# Nanobody design against Rhodococcus tRNA (guanine-N1)-methyltransferase

The target is tRNA (guanine-N1)-methyltransferase from Rhodococcus.

Target sequence: MDIPPLHEDLPTVRAWVQESTVWTARRGGRLVGAVRGTADGTAWQIGRLMVAPDLAGNGLGRRLLQHVEQNAPEHTTSFELFTGSKSVRNIRLYTRAGYSQLPPDPSHIPGVVYLSKPNAINSD

Starting nanobody, numbered sequentially along the chain: QVQLVETGGGLVQPGGSLRLSCTASGFTVDDYSMNWVRQAPGKGLEWLSLINDGDDTTSYADSVKGRFTISRDNAKNTLYLQMNSLQPDDTAVYFCARIISPRSGSLNGLRLHWGQGTQVTVSS

Predicted starting complex, target first:
Amino acid sequence: MDIPPLHEDLPTVRAWVQESTVWTARRGGRLVGAVRGTADGTAWQIGRLMVAPDLAGNGLGRRLLQHVEQNAPEHTTSFELFTGSKSVRNIRLYTRAGYSQLPPDPSHIPGVVYLSKPNAINSD
Amino acid sequence: QVQLVETGGGLVQPGGSLRLSCTASGFTVDDYSMNWVRQAPGKGLEWLSLINDGDDTTSYADSVKGRFTISRDNAKNTLYLQMNSLQPDDTAVYFCARIISPRSGSLNGLRLHWGQGTQVTVSS
């Protein structure tokens, strides 16, 4: 069974932020998934991961995450993200995809979970 | 260009309420975790609240939980902070912020886009 093809919507935010790219998945005209990547030095910051509830559990979240990782800049050494601690479904998705939660740190923003995964291509 | 403009501050008596607004341009508030932070006179930056990208879950610092409510209106590209039961300790400049890249995870090490701030003064 084929997962719906991803449609890339071009982000327009360019001023003082590093370039962001939002990828969307549509079933017909309906938005069913999204993910964002933003370059920051050698890190690829990932966010906005969303899967429509009726497609939960069918692999679309993992495909979106793989897609944004595959589209990271070539010099990327790590995939990094933070999310609210109540985003339980997304935290599980990240963990199953090989992300590790960073240890608690008193300097972290309360209520935020920090996760990272090394980029296997550039981690040698 | 990325801009954030905070409004709605002012002088209020203890126990009063204010609603702060933060209008964004150059990006879509729904695509990022949006935050409220404050800085009291002579103090460091204090994180107050977050609304998560992707699923709109919210988190609050213990100092404001139950009194403050974060929300956003994506049609107006605007973030809000409803503040109730204000006390003199809430006197500060209030900022909305977009977190770009929290490489170390600390407020001191975070890369934030934030506005000019709006002054809230709670005094009899």
């Amino acid at each position: 069974m084929d997962i719906p093809p991803l449609h890339e919507d071009l982000p327009t935010v360019r001023a003082w932020v590093q370039e962001s790219t939002v990828w969307t998945a549509r079933r017909g005209g309906r938005l069913v998934g999204a993910v964002r990547g933003t370059a920051d030095g050698t890190a690829w910051q990932i966010g906005r991961l969303m899967v429509a509830p009726d497609l939960a559990g069918n692999g679309l979240g993992r495909r979106l995450l793989q897609h944004v990782e595959q589209n990271a800049p070539e010099h990327t050494t790590s995939f990094e993200l933070f999310t609210g601690s109540k985003s339980v479904r997304n935290i599980r998705l990240y963990t199953r995809a090989g992300y590790s939660q960073l240890p608690p740190d008193p300097s972290h923003i309360p209520g935020v979970v920090y996760l990272s995964k090394p980029n296997a291509i550039n981690s040698d | 260009q990325v801009q954030l403009v905070e409004t709605g501050g002012g002088l209020v008596q203890p126990g009063g309420s204010l609603r702060l607004s933060c209008t964004a341009s150059g990006f879509t508030v729904d695509d990022y975790s949006m935050n409220w932070v404050r800085q009291a006179p002579g103090k460091g930056l204090e994180w107050l609240s977050l609304i998560n990208d992707g699923d709109d879950t919210t988190s609050y610092a213990d100092s404001v939980k139950g009194r403050f409510t974060i929300s956003r209106d994506n049609a107006k590209n605007t973030l809000y902070l409803q503040m109730n039961s204000l006390q003199p300790d809430d006197t500060a400049v209030y900022f909305c912020a977009r977190i770009i890249s929290p490489r170390s995870g600390s407020l001191n090490g975070l890369r934030l886009h934030w506005g000019q701030g709006t002054q809230v003064t709670v005094s009899s």

Every structure here is predicted, and every binding outcome is inferred from those predictions rather than measured.

## Mutant 1

Against the target, Arg98→Asp + Ser106→Glu + His113→Val makes for a worse predicted binder than the starting design. These CDR3 residues begin with little contact: Arg98 grazes target Val17, Ser106 grazes target Ser107, and His113 has no consistent partner. The mutant cannot be placed reliably on the target. Its shift toward negative charge may disturb the loop, but the old contacts do not explain the result.

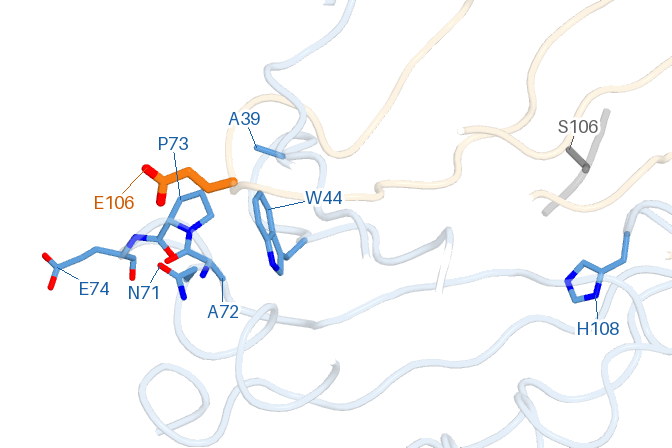
Ser106→Glu overlaid on the earlier pose, with the old side chain gray, the new one orange and target residues, including Trp44, Glu74 and His108, blue. Only one of the repeated predictions is pictured each time, with dashes for its possible hydrogen bonds; the text follows the consensus of the predictions, so the two can differ.

## Mutant 2

The Thr57→Ser mutation compromises predicted affinity for the target. In CDR2, Thr57 rests against target Lys86 and hydrogen-bonds to target Ser87. Serine keeps the hydroxyl but lacks the methyl group, and the binding mode becomes uncertain. The methyl may supply packing or help orient the hydroxyl in this design.

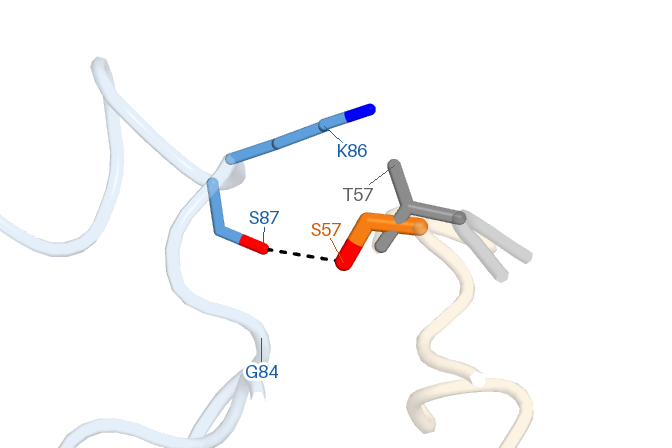
Thr57→Ser beside target Gly84, Lys86 and Ser87.

## Mutant 3

Thr58→Tyr + Ile99→Leu is predicted to destabilize the complex with the target. Thr58 in CDR2 only brushes target Lys86, while Ile99 in CDR3 lies against Phe82 on a target strand. No dependable pose emerges for the mutant. Either tyrosine's bulk or leucine's different branching could be responsible.

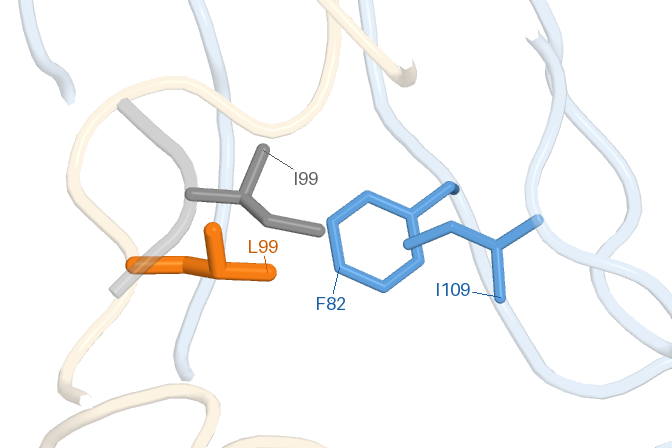
Ile99→Leu beside target Phe82 and Ile109.

## Mutant 4

The computed effect of Ser59→Arg + Arg98→Pro + Ser101→Gly on binding is detrimental. Ser59 in CDR2 and Arg98 in CDR3 make only glancing contact, with target Gly111 and Val17 respectively. Ser101 in CDR3 hydrogen-bonds to target Asp40 and leans on target Gln45. The mutant has no clear placement, and the effect of a larger side chain at 59 cannot be separated from two changes in backbone flexibility.

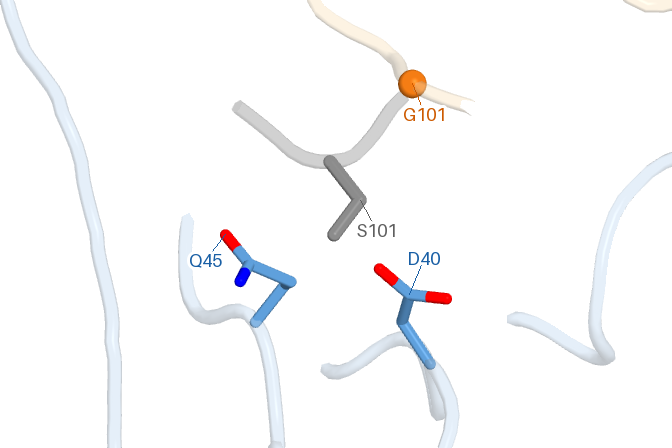
Ser101→Gly overlaid on the earlier pose, with target Asp40 and Gln45.

## Mutant 5

Against the target, Thr57→Gly + Arg111→Lys is expected to make for a worse binder. Glycine removes the CDR2 side chain that meets target Lys86 and Ser87. In CDR3, Arg111 forms a salt bridge with target Asp40, and lysine retains the charge but not the flat, branched group that carries it. Either change could matter, and the mutant's pose is too uncertain to tell.

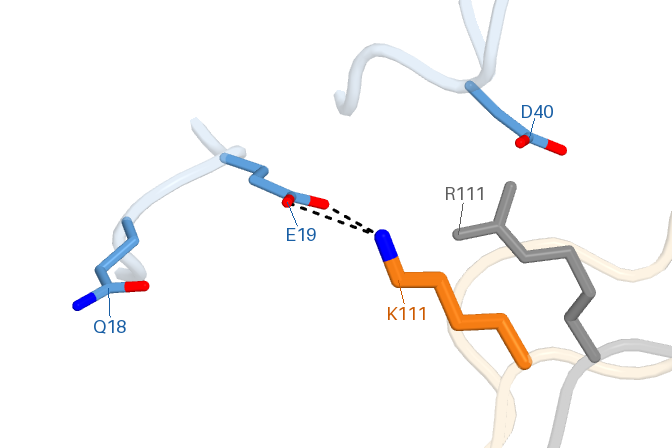
Arg111→Lys beside target Gln18, Glu19 and Asp40.

## Mutant 6

The Gly26→Tyr + Asp55→Thr + Arg98→Leu combination compromises modelled affinity for the target. Of the original residues, only Asp55 in CDR2 has a definite interaction, a hydrogen bond to target Ser87. Gly26 in CDR1 has no regular partner, and Arg98 in CDR3 just reaches target Val17. Losing the carboxylate is one plausible cause, but the mutant yields no trustworthy pose in which to check.

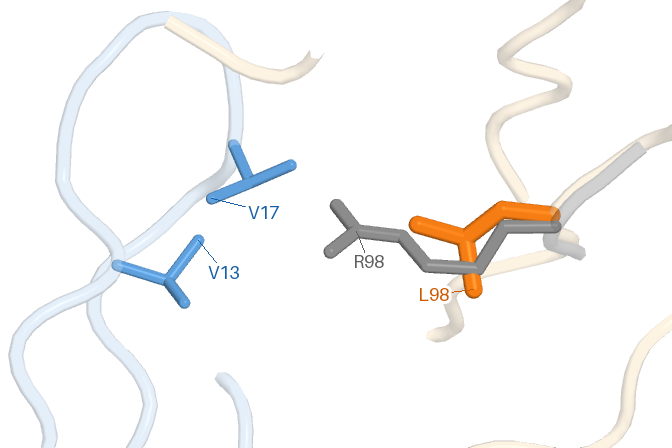
Arg98→Leu overlaid on the earlier pose, with target Val13 and Val17.

## Mutant 7

Pro102→Tyr + Gly105→Leu is predicted to stabilize the complex with the target. In CDR3, Pro102 sits against target Phe82 and Tyr114. Tyrosine keeps the Phe82 contact, hydrogen-bonds to target Arg36, and meets target Gln45 through packing and a backbone hydrogen bond. Gly105 only skims target Ser107 and His108, whereas leucine nestles against the target's Leu102, His108 and Tyr114. The larger side chains probably cover more of this partly aromatic surface, though neither can be credited alone.

The pose shifts. Binder Asp31 and Leu50 reach target Val22 and Phe82 respectively, and binder Ser59 bonds to the backbone of target Pro110. Binder Asn52, Thr57 and Ser101 lose their respective interactions with target Gly84, Lys86 and Gln45. Both replacements are carried forward.

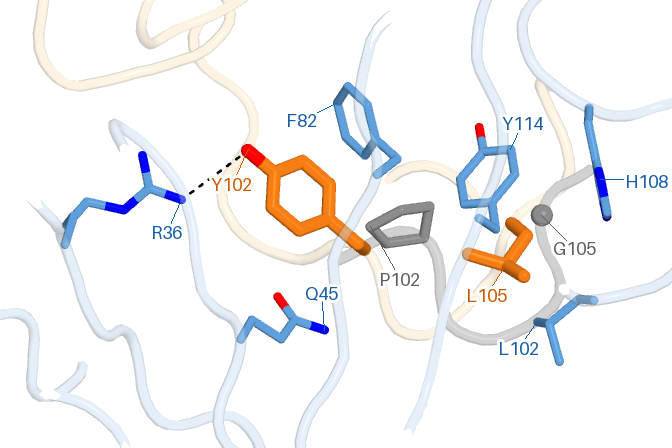
Pro102→Tyr + Gly105→Leu among target Arg36, Gln45, Phe82, Leu102, His108 and Tyr114.

## Mutant 8

The predicted effect of Tyr32→Ala + Ser101→Thr + Ser106→Thr on binding is strongly detrimental relative to the best design so far. Tyr32 in CDR1 hydrogen-bonds to target Ser20 and lies against target Arg36, using a hydroxyl and ring that alanine lacks. In CDR3, Ser101 bonds to target Asp40 and Ser106 touches target Ser107, so added methyl groups might crowd either site. The mutant finds no convincing pose, and the cause is unresolved.

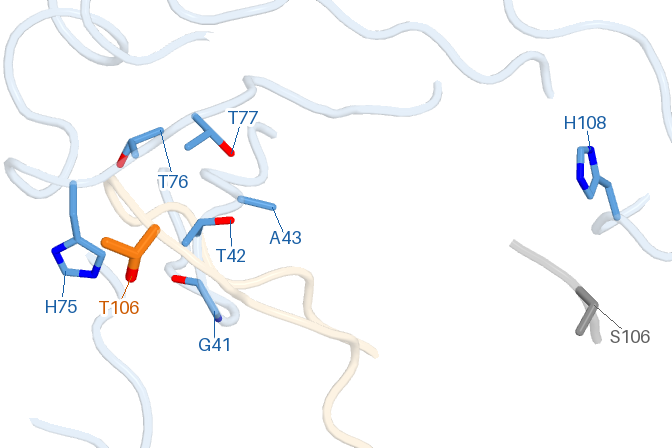
Ser106→Thr overlaid on the earlier pose, near target Thr42, His75 and His108.

## Mutant 9

Against the target, Asp30→Asn + Ile100→Leu + Arg111→Tyr makes for a far worse predicted binder. Asp30 in CDR1 pairs with target Arg48 and Arg111 in CDR3 with target Asp40, while binder Ile100 has only marginal contacts. Neutral side chains cannot form those salt bridges, which may be why no reliable complex appears, although no replacement is tested separately.

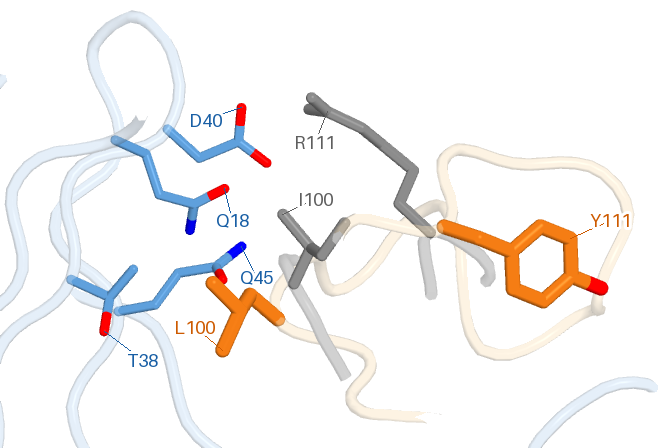
Ile100→Leu + Arg111→Tyr overlaid on the earlier pose, with target Gln18, Thr38, Asp40 and Gln45.

## Mutant 10

The Gly26→Lys + Tyr102→Lys pair severely compromises computed affinity for the target. Gly26 in CDR1 makes no lasting contact, but Tyr102 in CDR3 engages target Arg36, Gln45 and Phe82. The mutant's orientation is uncertain. Trading the ring for a positive charge near target Arg36 is a likely cost, though the lysine at 26 may contribute.

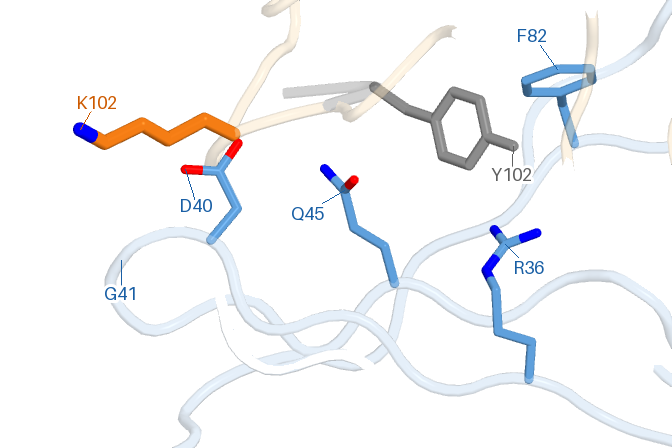
Tyr102→Lys overlaid on the earlier pose, with target Arg36, Asp40, Gln45 and Phe82.

## Mutant 11

Ser101→Gly is predicted to greatly stabilize the complex with the target. This CDR3 position gives up its hydrogen bond to target Asp40 and now only brushes that residue and target Gln45. As the pose shifts, binder Tyr102 gains a backbone hydrogen bond to the same Asp40. Binder Asp31 and Ser33 settle against target Arg48 and Phe82 respectively, while binder Leu50 and Leu110 lose their packing with target Phe82 and Ile109.

Glycine's small size and flexibility may let the loop seat better. It is carried forward. Mutant 4 includes the same replacement, so its companions or the earlier CDR3 sequence presumably account for that different outcome.

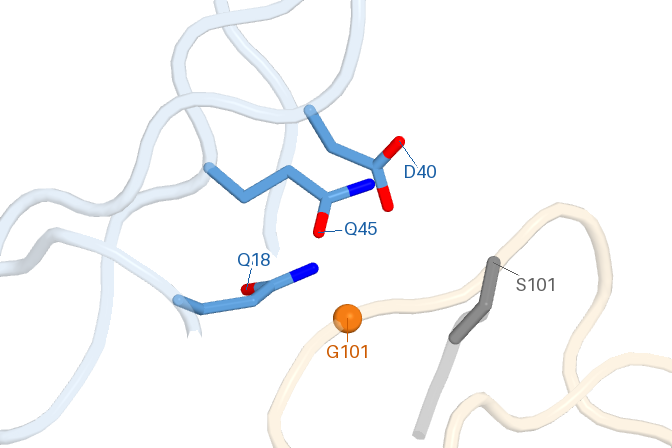
Ser101→Gly beside target Gln18, Asp40 and Gln45.

## Mutant 12

The modelled effect of Ser106→Ile on binding is strongly detrimental. Ser106 in CDR3 fits against Ser107 in a target loop, and with isoleucine the nanobody has no well-defined placement. The site may need a small side chain, a reading consistent with the poorer mutants that carry glutamate or threonine here.

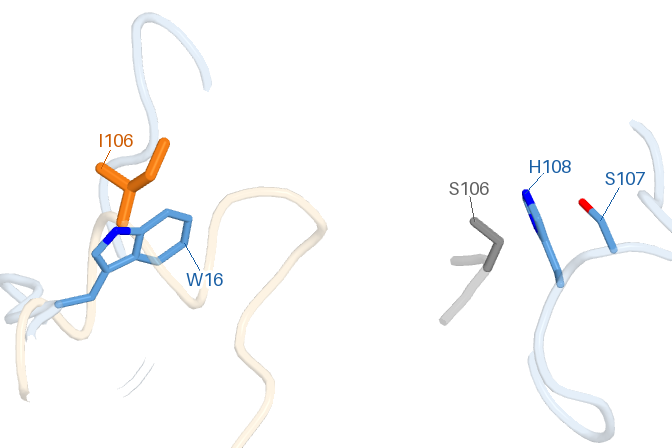
Ser106→Ile overlaid on the earlier pose, with target Trp16, Ser107 and His108.

## Mutant 13

Against the target, Asp30→Thr + Ile99→Pro is expected to make for a far worse binder. Asp30 in CDR1 lies against target Arg48 in a salt bridge, and Ile99 in CDR3 contacts target Phe82. Threonine removes the charge, while proline restricts the backbone near the start of CDR3. Either could explain why the mutant lacks a credible pose.

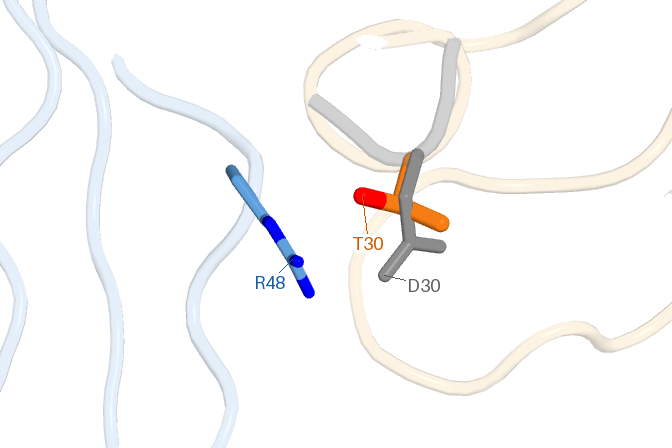
Asp30→Thr overlaid on the earlier pose, with target Arg48.

## Mutant 14

The Asp53→Glu + Arg111→His pair sharply compromises predicted affinity for the target. Asp53 in CDR2 forms a salt bridge with target Arg36, fits against target Gly47 and Arg48, and bonds to the latter's backbone. Arg111 in CDR3 pairs with target Asp40. Glutamate preserves its site's charge, whereas the shorter, mostly neutral histidine is a poor stand-in for arginine. That makes position 111 the likelier cause, but the mutant cannot be positioned with any certainty.

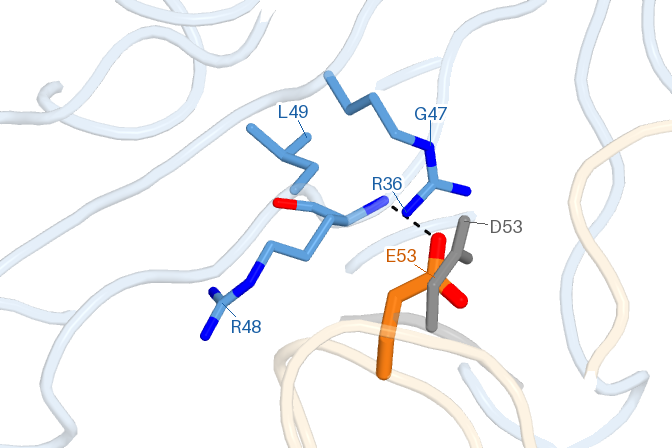
Asp53→Glu beside target Arg36, Gly47, Arg48 and Leu49.

## Mutant 15

Asp56→Gly is predicted to greatly destabilize the complex with the target. Neither residue at this CDR2 position holds a consistent target contact, and the only loss elsewhere is the packing of binder Asp30 against target Arg48. The contacts do not explain so large an effect.

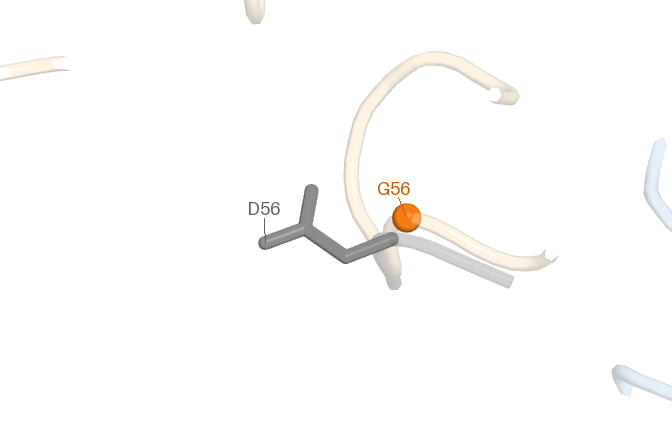
Asp56→Gly, with no target residue close enough to be drawn.

## Mutant 16

The computed effect of Asp53→Glu + Gly54→Asp + Thr57→Ser on binding is detrimental. Within CDR2, Glu53 keeps all the aspartate's interactions, and position 57 stays in faint contact with target Gly84 and Ser87. Where Gly54 hardly meets the target, Asp54 hydrogen-bonds to target Thr83 and the backbones of target Arg48 and Leu49. Binder Tyr102 also gains a bond to the backbone of target Glu80.

In CDR1, however, Asp30 and Asp31 stop packing against target Arg48, and Tyr32 loses its bond to target Ser20. These losses, or the cost of burying a charge, may outweigh the new bonds.

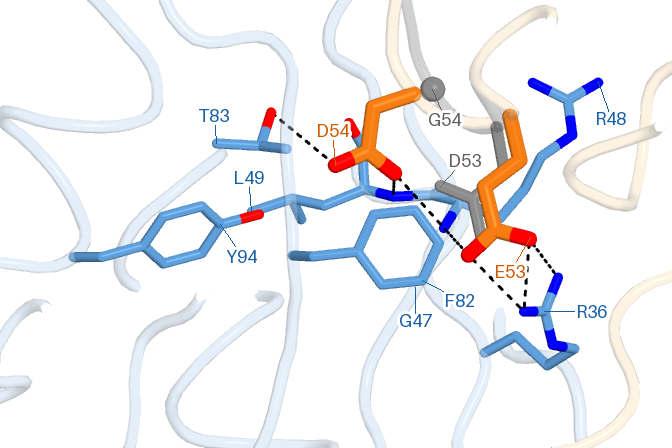
Asp53→Glu + Gly54→Asp near target Arg36, Arg48, Leu49 and Thr83.

## Mutant 17

Against the target, Asn52→Ile + Asp55→Glu + Asp56→Gly makes for a better predicted binder. In CDR2, Asn52 has only loose contacts by this stage, whereas isoleucine presses against target Phe82 and Thr83. Glu55 retains the hydrogen bond to target Ser87 and adds bonds to target Thr83 and the backbone of target Gly84. Binder Leu50 gains packing with target Ile109, while binder Asp30 loses its packing with target Arg48.

A nonpolar side chain beside the ring and a longer reach for the carboxylate plausibly suit this patch. All three replacements are carried forward, including Asp56→Gly. Since it is strongly unfavorable alone, its cost is either offset or altered by its new neighbors.

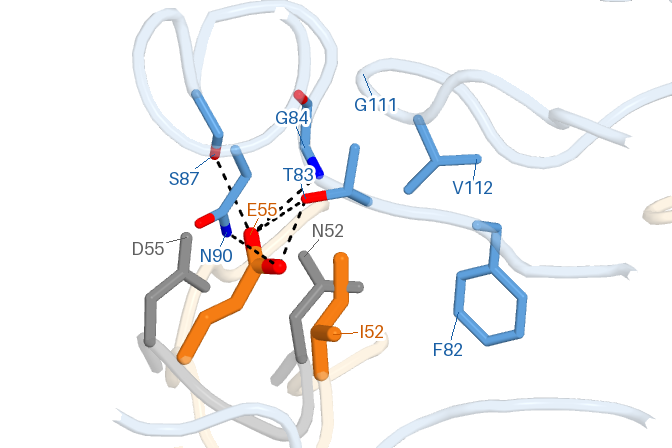
Asn52→Ile + Asp55→Glu near target Phe82, Thr83, Gly84 and Ser87.

## Mutant 18

The Leu105→Ile mutation compromises expected affinity for the target. In the best design so far, Leu105 in CDR3 lies against target Phe82, His108 and Tyr114, and its backbone hydrogen-bonds to that of target Ile109. Isoleucine keeps only the Phe82 and Tyr114 contacts. Branching closer to the backbone may hinder the approach to this target loop, and leucine is retained.

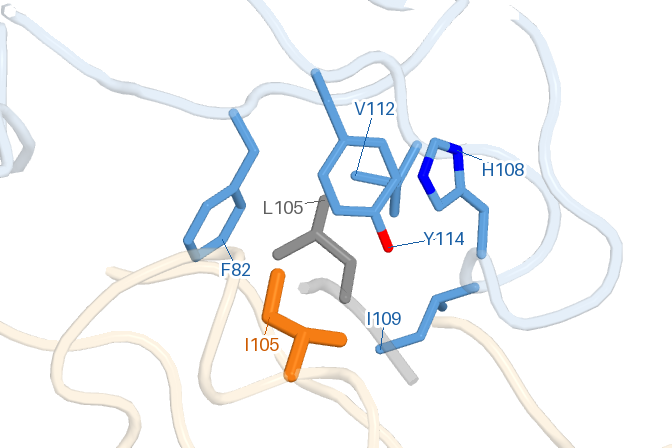
Leu105→Ile among target Phe82, His108, Ile109, Val112 and Tyr114.

## The best design overall

Mutant 17 is the best design, carrying Asn52→Ile + Asp55→Glu + Asp56→Gly + Ser101→Gly + Pro102→Tyr + Gly105→Leu. It is predicted to bind far better than the starting nanobody, and its interface is modelled with confidence.

Final sequence: QVQLVETGGGLVQPGGSLRLSCTASGFTVDDYSMNWVRQAPGKGLEWLSLIIDGEGTTSYADSVKGRFTISRDNAKNTLYLQMNSLQPDDTAVYFCARIIGYRSLSLNGLRLHWGQGTQVTVSS

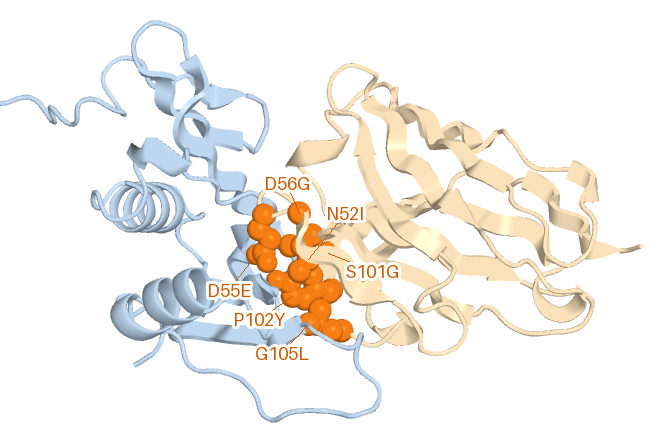
The whole final complex, with the target pale blue, the binder pale orange and side chains that differ from the start as orange spheres.

## What this target wants from a binder

The predictions favor nonpolar and aromatic cover around target Phe82 and Tyr114. Binder Tyr102 and Leu105 contact both rings and also make backbone hydrogen bonds, while binder Ile52 and Ser33 add packing at Phe82. Shape matters, since leucine is preferred to isoleucine at 105. The adjoining CDR3 positions do best when small, with glycine at 101 and serine at 106. Nearby, binder Trp47 and Leu50 cover target Ile109.

Around this patch, the favored designs keep complementary charges: binder Asp30 and Asp31 for target Arg48, binder Asp53 for target Arg36, and binder Arg111 for target Asp40. Binder Glu55 supplies a long hydrogen-bond acceptor for target Thr83, Gly84 and Ser87, though its benefit is seen only together with binder Ile52 and Gly56.

On the binder, the predictions argue against isoleucine at 106, serine at 57, and glycine at 56 without the accompanying CDR2 changes. Mutants that neutralize Asp30 or replace Tyr32, Arg98, Ile99, Tyr102 or Arg111 also fare worse, but each carries other replacements, so those cautions are less certain. Added hydrogen bonds do not guarantee better predicted binding, and giving one up can pay when the neighboring residues fit better.